Client: Which surface of the target, an OST-HTH/LOTUS domain-containing protein from Bacteroidota, does this antibody Fv cover?

Target sequence: KKSSKANYDKITSKDIQLISQTIEDLADDDGWAFLGDVGSLLQKKQPNFDSRNYGFAKLTPLISSIDTFEIDKRESGNGRFKLVYVRIQEKKTKKHSRRKRTV

Starting design: VH: QVQLVQSGAEVKKPGASVKVSCKASGYNFSRHQMHWVRQAPGQRPEWMGWIIALRDIVKYSQKFQDRVNLTRDTSASTVFMELINLRFEDTAIYYCIRRKGAIPWGQGTLVTVSS VL: EIVLTQSPLSLPVTLGQPASISCRSSQDLLKGKSRGSVNWFQQRPGQSPRRLIYKISERDSGVPDRFSGSGSGTDFTLRISRVEAEDIGVYYCMQSYQPPPTFGQGTRLEIK

This is the structural model for those sequences.
Amino acid sequence: KKSSKANYDKITSKDIQLISQTIEDLADDDGWAFLGDVGSLLQKKQPNFDSRNYGFAKLTPLISSIDTFEIDKRESGNGRFKLVYVRIQEKKTKKHSRRKRTV
Amino acid sequence: QVQLVQSGAEVKKPGASVKVSCKASGYNFSRHQMHWVRQAPGQRPEWMGWIIALRDIVKYSQKFQDRVNLTRDTSASTVFMELINLRFEDTAIYYCIRRKGAIPWGQGTLVTVSS
Amino acid sequence: EIVLTQSPLSLPVTLGQPASISCRSSQDLLKGKSRGSVNWFQQRPGQSPRRLIYKISERDSGVPDRFSGSGSGTDFTLRISRVEAEDIGVYYCMQSYQPPPTFGQGTRLEIK
């Protein structure tokens, strides 16, 4: 029976901002943050945050669905499992241009 | 400039506990990870865990998770590392570190465990 | 955990001569989208460590250009082009590619 249709929350710009700030709080110098830590900190910042509210069983697929972010899966030492890292994508061209000193 | 100033050296007996403080200045203390690393004589540095003071969120090394407790007093810009049930091998210099950026480690706190 | 192995552990050097410190990782640190979560720290006698190099080869602010880092895959190197007296101390590599962050054993640089 198809009938059960869930009304999931839509991902808003405030959600993206919250996730982005959380990544920045945790990121290394190259911008990558461990997704497990991002999840823990998101929960502390907004206790009602849950990927299931948006129709995703886990956080990784939720993050992957948002163009703002990119994922890197990194092997453990023996290759038995992967650690998931997230970064804010740099693909967009920034309007800001640094005033170049042509010296 | 960013400074991390730690409490002074301690001498403890096996089975006791120690609580080391790390006072931060010069940056937005509460939003950044503060890491703890120790180095026993002749050994490589060992990561123990981190805390983000604003949200009191902690992460512990699997090795230390049953014996270490990281806490904070945000009004004093201070984090604390408590290590319980001390053993002789816990003799080490303990450092607090703001991981990101060009910031010196804290000056270190020697904890000596001896009978 | 990722193991970092430094060599040599003790490095006597004549003032003005170059020095090289090696750090070998138990696994490749440049896989996927990582572009180098390898750092080098210097600890002068009686002082706390400071970071010299991050992201394999980027010098931190205020670090003299005689210090350089390089490497790829599992092999990373810190070079000092001309050793000065103030360079005496212990040098550590560190990886932040995956938790937990881990360190090399340290290399004690001394003047012969």

Consultant: The heavy chain covers a helical face around L26, L41 and K44. The light chain covers strands around D72 and R74, and both meet the acidic loop D28 to D30. Numbering is sequential along each chain; binder residues are marked heavy or light, and the rest are the target's. Every structure and outcome here is computed, with no assay behind it.

Client: The first step is heavy I52E with light S37R. True or false: it outperforms the baseline, our best design so far.

Consultant: False, it is predicted to underperform badly. Originally, heavy I52 grazes L26 and L41, and light S37 hydrogen-bonds to D30. The variant has no reliable placement, so blaming a charge beside those leucines is only a guess.

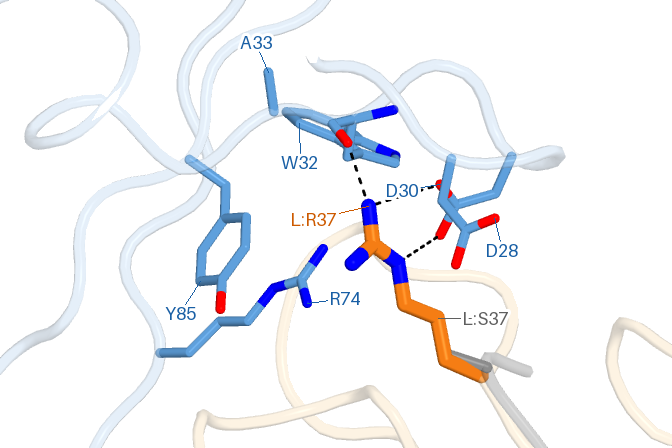
Light S37R near D28, D30 and W32, with the old side chain gray, the new one orange and target residues blue. Each close-up shows one of several predicted models, with close polar atoms joined by dashes; the description keeps to bonds found in a majority of the models.

Client: Do heavy R55N and light G32L make the binder less effective?

Consultant: No, about equally effective in the prediction. Heavy N55 keeps L41 but loses K45, and light L32 makes no lasting contact. Three light-chain hydrogen bonds to D72 and E75 go, at no apparent net cost.

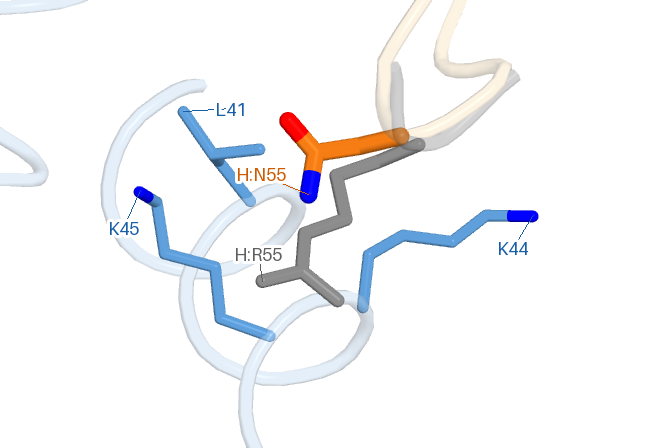
Heavy R55N beside L41, K44 and K45.

Client: How should light S34A with light S37A rank?

Consultant: Level with the baseline, as modelled. Light position 34 bonds to D72 through its backbone, which alanine preserves. Light S37's bond to D30 goes, but light G36's backbone supplies another, perhaps compensating.

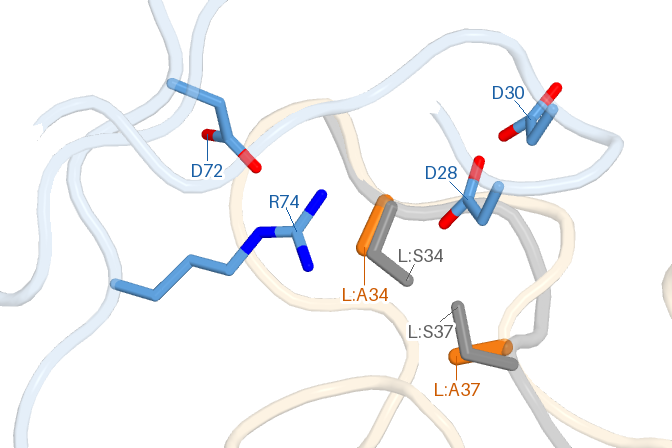
Light S34A and S37A with D28, D30, D72 and R74.

Client: With heavy R31H, R99D and K100V plus light S96H, does it hold on as well?

Consultant: No, it is predicted to hold less well. Heavy H31 trades a salt bridge with D25 for a hydrogen bond to Q21, and heavy D99 leaves D28 for the target's R101. Heavy V100 and light H96 rest against D28, apparently without making up for the lost pairings.

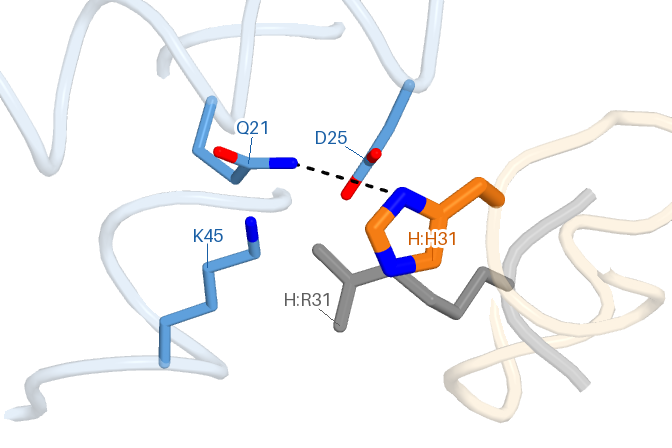
Heavy R31H near Q21, D25 and K45.

Client: True or false: heavy I57W, K59N, K100A and G101K together beat the baseline.

Consultant: False, the prediction is far worse. Heavy W57 keeps L41 and K44 but loses S40, while neutral heavy N59 gives up the D37 salt bridge. Heavy A100 and K101 find no partner, and heavy R99 loses D28. Either lost charge pair could contribute.

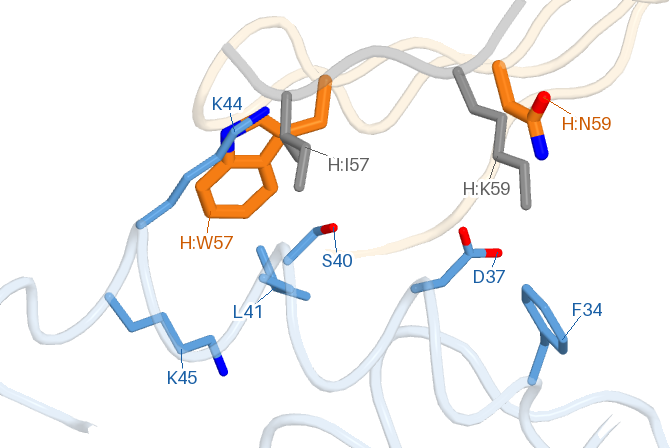
Heavy I57W and K59N near D37, S40, L41 and K44.

Client: Does heavy R31E with light G32I, S34T and S96D weaken binding?

Consultant: Yes, the predicted drop is large, with no trustworthy docking. Heavy R31 pairs with D25 in the baseline, and light S96 bonds to D28. Putting acids opposite both aspartates plausibly causes repulsion.

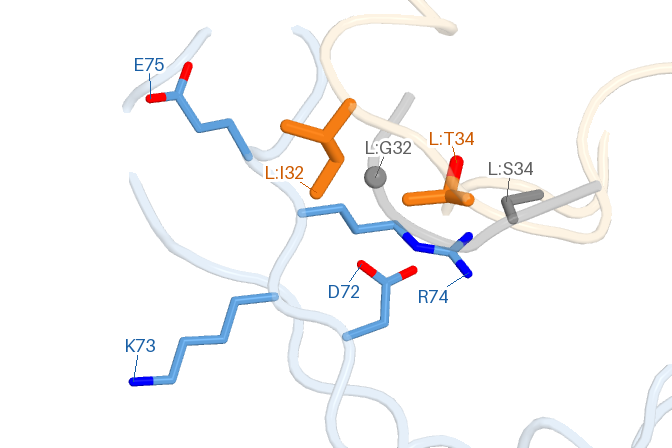
Light G32I and S34T near D72, R74 and E75.

Client: Where does light S37Q with light K55Y rank?

Consultant: Far below the baseline in predicted binding. Light Y55 adds hydrogen bonds to the backbone of D29 and D30, but light Q37 loses the D30 bond. Heavy W50, I57 and R99 lose L26, S40 and D28 respectively, suggesting that local gains disturb the wider fit.

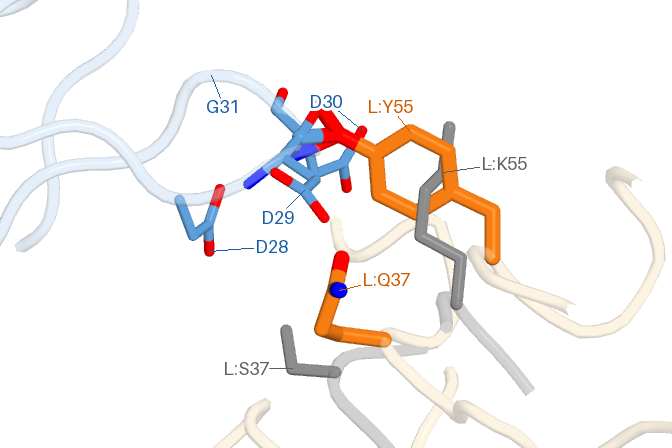
Light K55Y and S37Q beside D28, D29 and D30.

Client: Does the grip last with heavy W50K and light K33R?

Consultant: No, the modelled grip is weaker. Heavy K50 gains a salt bridge with D37 but surrenders the ring's packing on L26. Light R33 keeps W32, E70 and D72, yet loses the bond to I71's backbone. Either loss might matter.

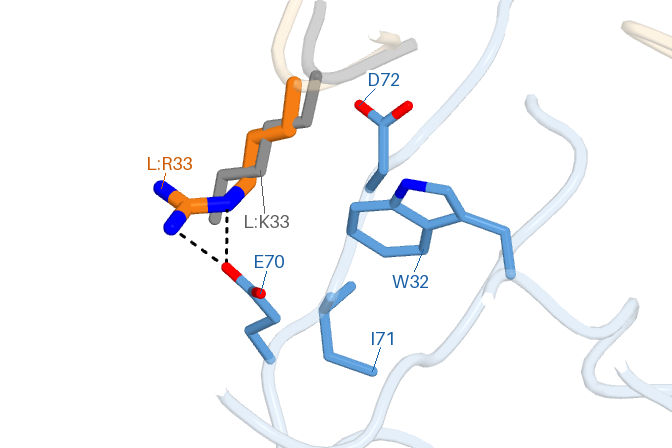
Light K33R with W32, E70, I71 and D72.

Client: True or false: heavy I57F with light P99E outperforms the baseline.

Consultant: True, it is predicted to, and becomes the new baseline. Heavy F57 covers S40, L41 and K44 as isoleucine does, and the backbones of heavy R55 and D56 now bond to K44. The ring may fit this helix better. Light E99 sits near like-charged D37, hardly an obvious help, but neither change is tested alone.

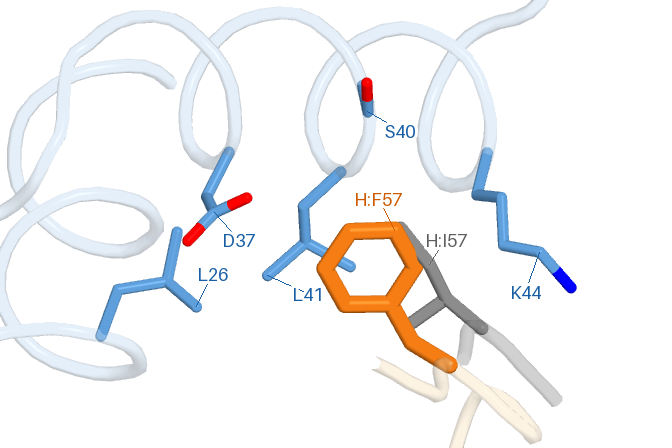
Heavy I57F against S40, L41 and K44.

Client: Do heavy R31K, L54K and D56N with light Q98L make it less effective?

Consultant: No, computed binding is about equal. Heavy K31 loses D25, heavy N56 loses the K44 bond, and heavy K54 stays unengaged. Light L98 exchanges E75 and L83 for packing on R74, S76 and Y85, possibly offsetting those losses.

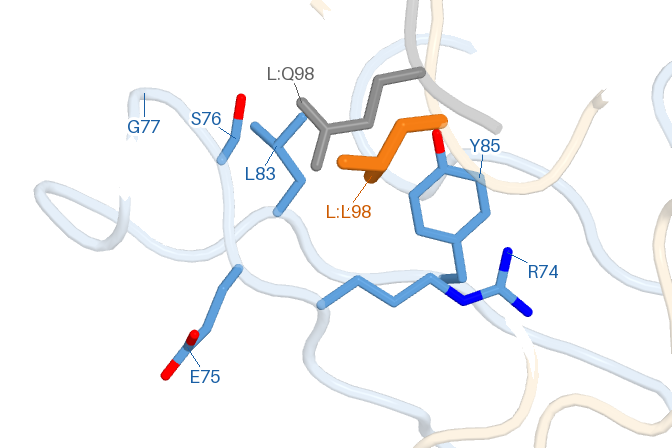
Light Q98L among R74, S76, L83 and Y85.

Client: How do heavy R55N, R99Y and G101D with light S37T rank?

Consultant: Level, by prediction. Heavy N55 still lies against L41 and K45. Heavy Y99 replaces the D28 salt bridge with packing, joined by light T37, while heavy D101 faces like-charged D29. New bonds from heavy Q33 and K100 to the target's backbone may balance this.

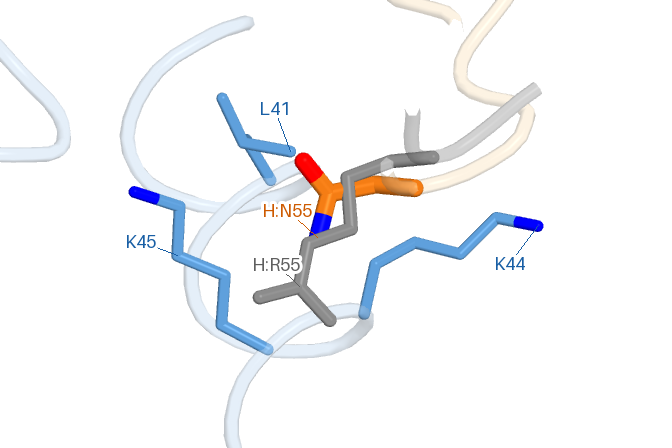
Heavy R55N next to L41, K44 and K45.

Client: Does it hold on as well with heavy I103A and light Y97R?

Consultant: Yes, just as well in the model. Heavy position 103 has no stable contact either way. Light R97 keeps the backbone bond and packing with R74, which may explain why the like charge is tolerated.

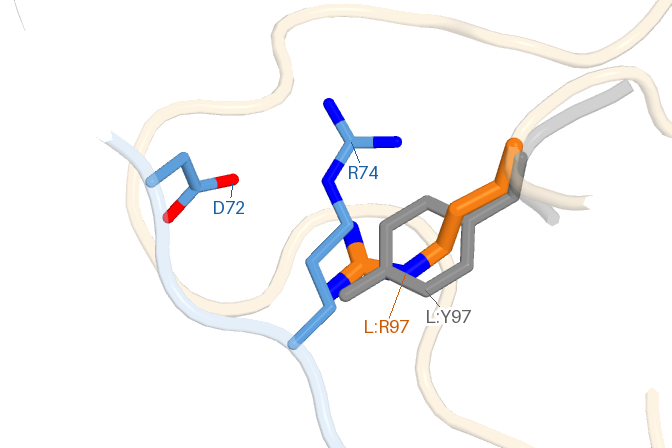
Light Y97R near D72 and R74.

Client: True or false: heavy K100R with light G32R, S34T and Y54A beats the baseline.

Consultant: False, it is expected to underperform. Heavy R100 gains bonds to the backbone of E24 and A27, but light A54 loses tyrosine's packing on D29. Light R32 and T34 contribute little contact. Salt bridges to D28 and E70 vanish, perhaps outweighing a new one to D30.

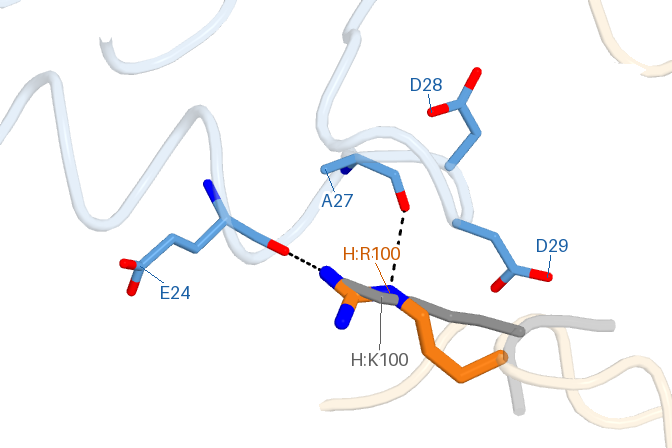
Heavy K100R near E24, A27, D28 and D29.

Client: Do heavy Q33N and light S96G reduce its effectiveness?

Consultant: Yes, it is predicted to be less effective. In the baseline, heavy Q33 bonds to L26's backbone and light S96 to D28. Both bonds go, probably because asparagine is too short and glycine has no hydroxyl.

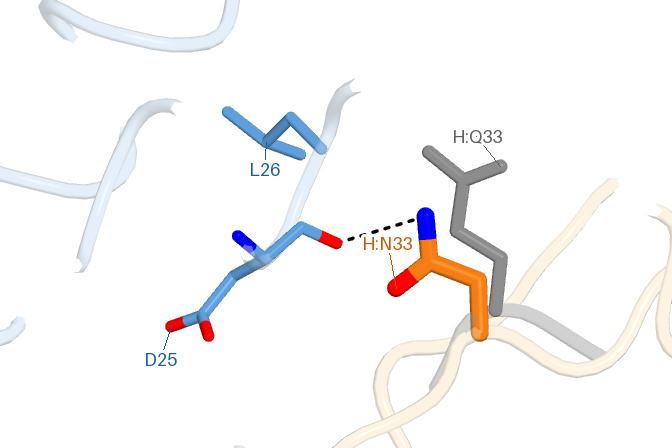
Heavy Q33N beside D25 and L26.

Client: Where do heavy R55S, F57W and G101A with light G36T rank?

Consultant: Below the baseline, as computed. Heavy S55 only brushes L41 and K44, and heavy W57 shifts from S40 and K44 toward L26 and D37, suggesting a poorer fit. Heavy A101 loses glycine's backbone bond to D29, and light T36 still just grazes D30. The D28 and E70 salt bridges also break.

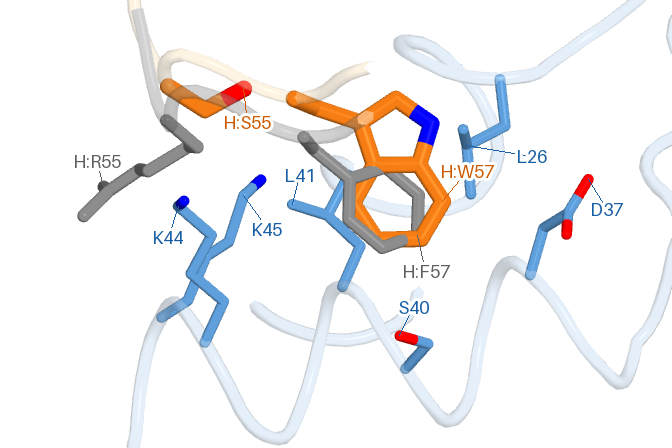
Heavy F57W and R55S near L26, D37, L41 and K44.

Client: With heavy F57Y and light K33Y, G36S and Y54R, does it still hold on as well?

Consultant: No, its predicted hold is far weaker. Heavy Y57 keeps its packing and adds a bond to D37. Light Y33, however, retains only W32, losing E70, I71 and D72, which makes it the likeliest cause. Light R54 and S36 scarcely engage the acidic loop, and two links to D28 disappear.

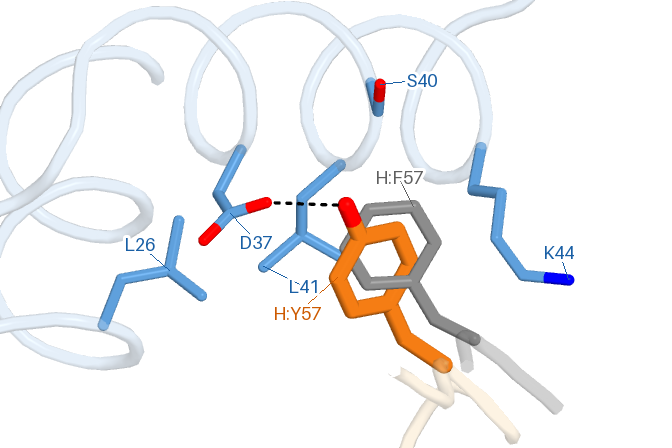
Heavy F57Y near D37, S40, L41 and K44.

Client: True or false: heavy Q33K, R55Y and A102L with light S34A outperform the baseline.

Consultant: True, predicted binding improves, and these changes are kept. Heavy K33 preserves the bond to L26's backbone and adds packing on it. Heavy Y55 covers L41 and K45 without arginine's positive charge beside the lysines, though its K44 bond goes. Heavy L102 and light A34 make little or no contact, so the first two are plausible, unproven causes.

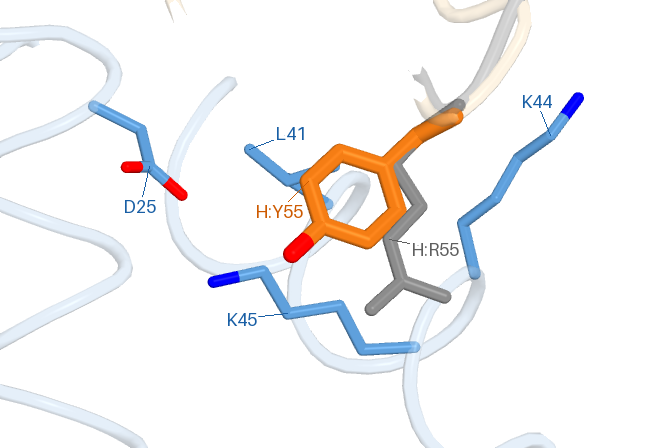
Heavy R55Y beside L41, K44 and K45.

Client: Which design is best overall?

Consultant: That one, predicted to bind far better than the start, with a confidently modelled interface. It carries heavy Q33K, R55Y, I57F and A102L, and light S34A and P99E.

Final design: VH: QVQLVQSGAEVKKPGASVKVSCKASGYNFSRHKMHWVRQAPGQRPEWMGWIIALYDFVKYSQKFQDRVNLTRDTSASTVFMELINLRFEDTAIYYCIRRKGLIPWGQGTLVTVSS VL: EIVLTQSPLSLPVTLGQPASISCRSSQDLLKGKARGSVNWFQQRPGQSPRRLIYKISERDSGVPDRFSGSGSGTDFTLRISRVEAEDIGVYYCMQSYQEPPTFGQGTRLEIK

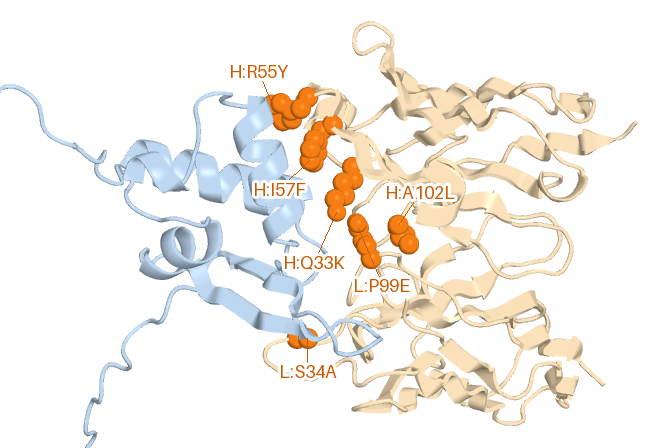
The final complex, target pale blue and binder pale orange, with side chains that differ from the start as orange spheres.

Client: So what does this target want?

Consultant: On the helical face, the predictions favor aromatic packing: heavy W50 on L26, and heavy Y55 and F57 around L41, K44 and K45. They also favor a long hydrogen-bond donor at heavy 33, reaching L26's backbone.

The target's acids suit basic or hydroxyl partners: heavy R31 for D25, heavy K59 for D37, light R51 for D29, light S96 for D28 and light S37 for D30, though some can be lost without net cost. On the strands, light K33 ties together W32, E70, I71 and D72, and both designs replacing it fare worse. Light 34 and 97 are more tolerant.

The predictions argue against acids at heavy 31 and light 96, tryptophan at heavy 57, and shortening heavy 33 or light 54. Each appears only alongside other changes, so these cautions are inferences.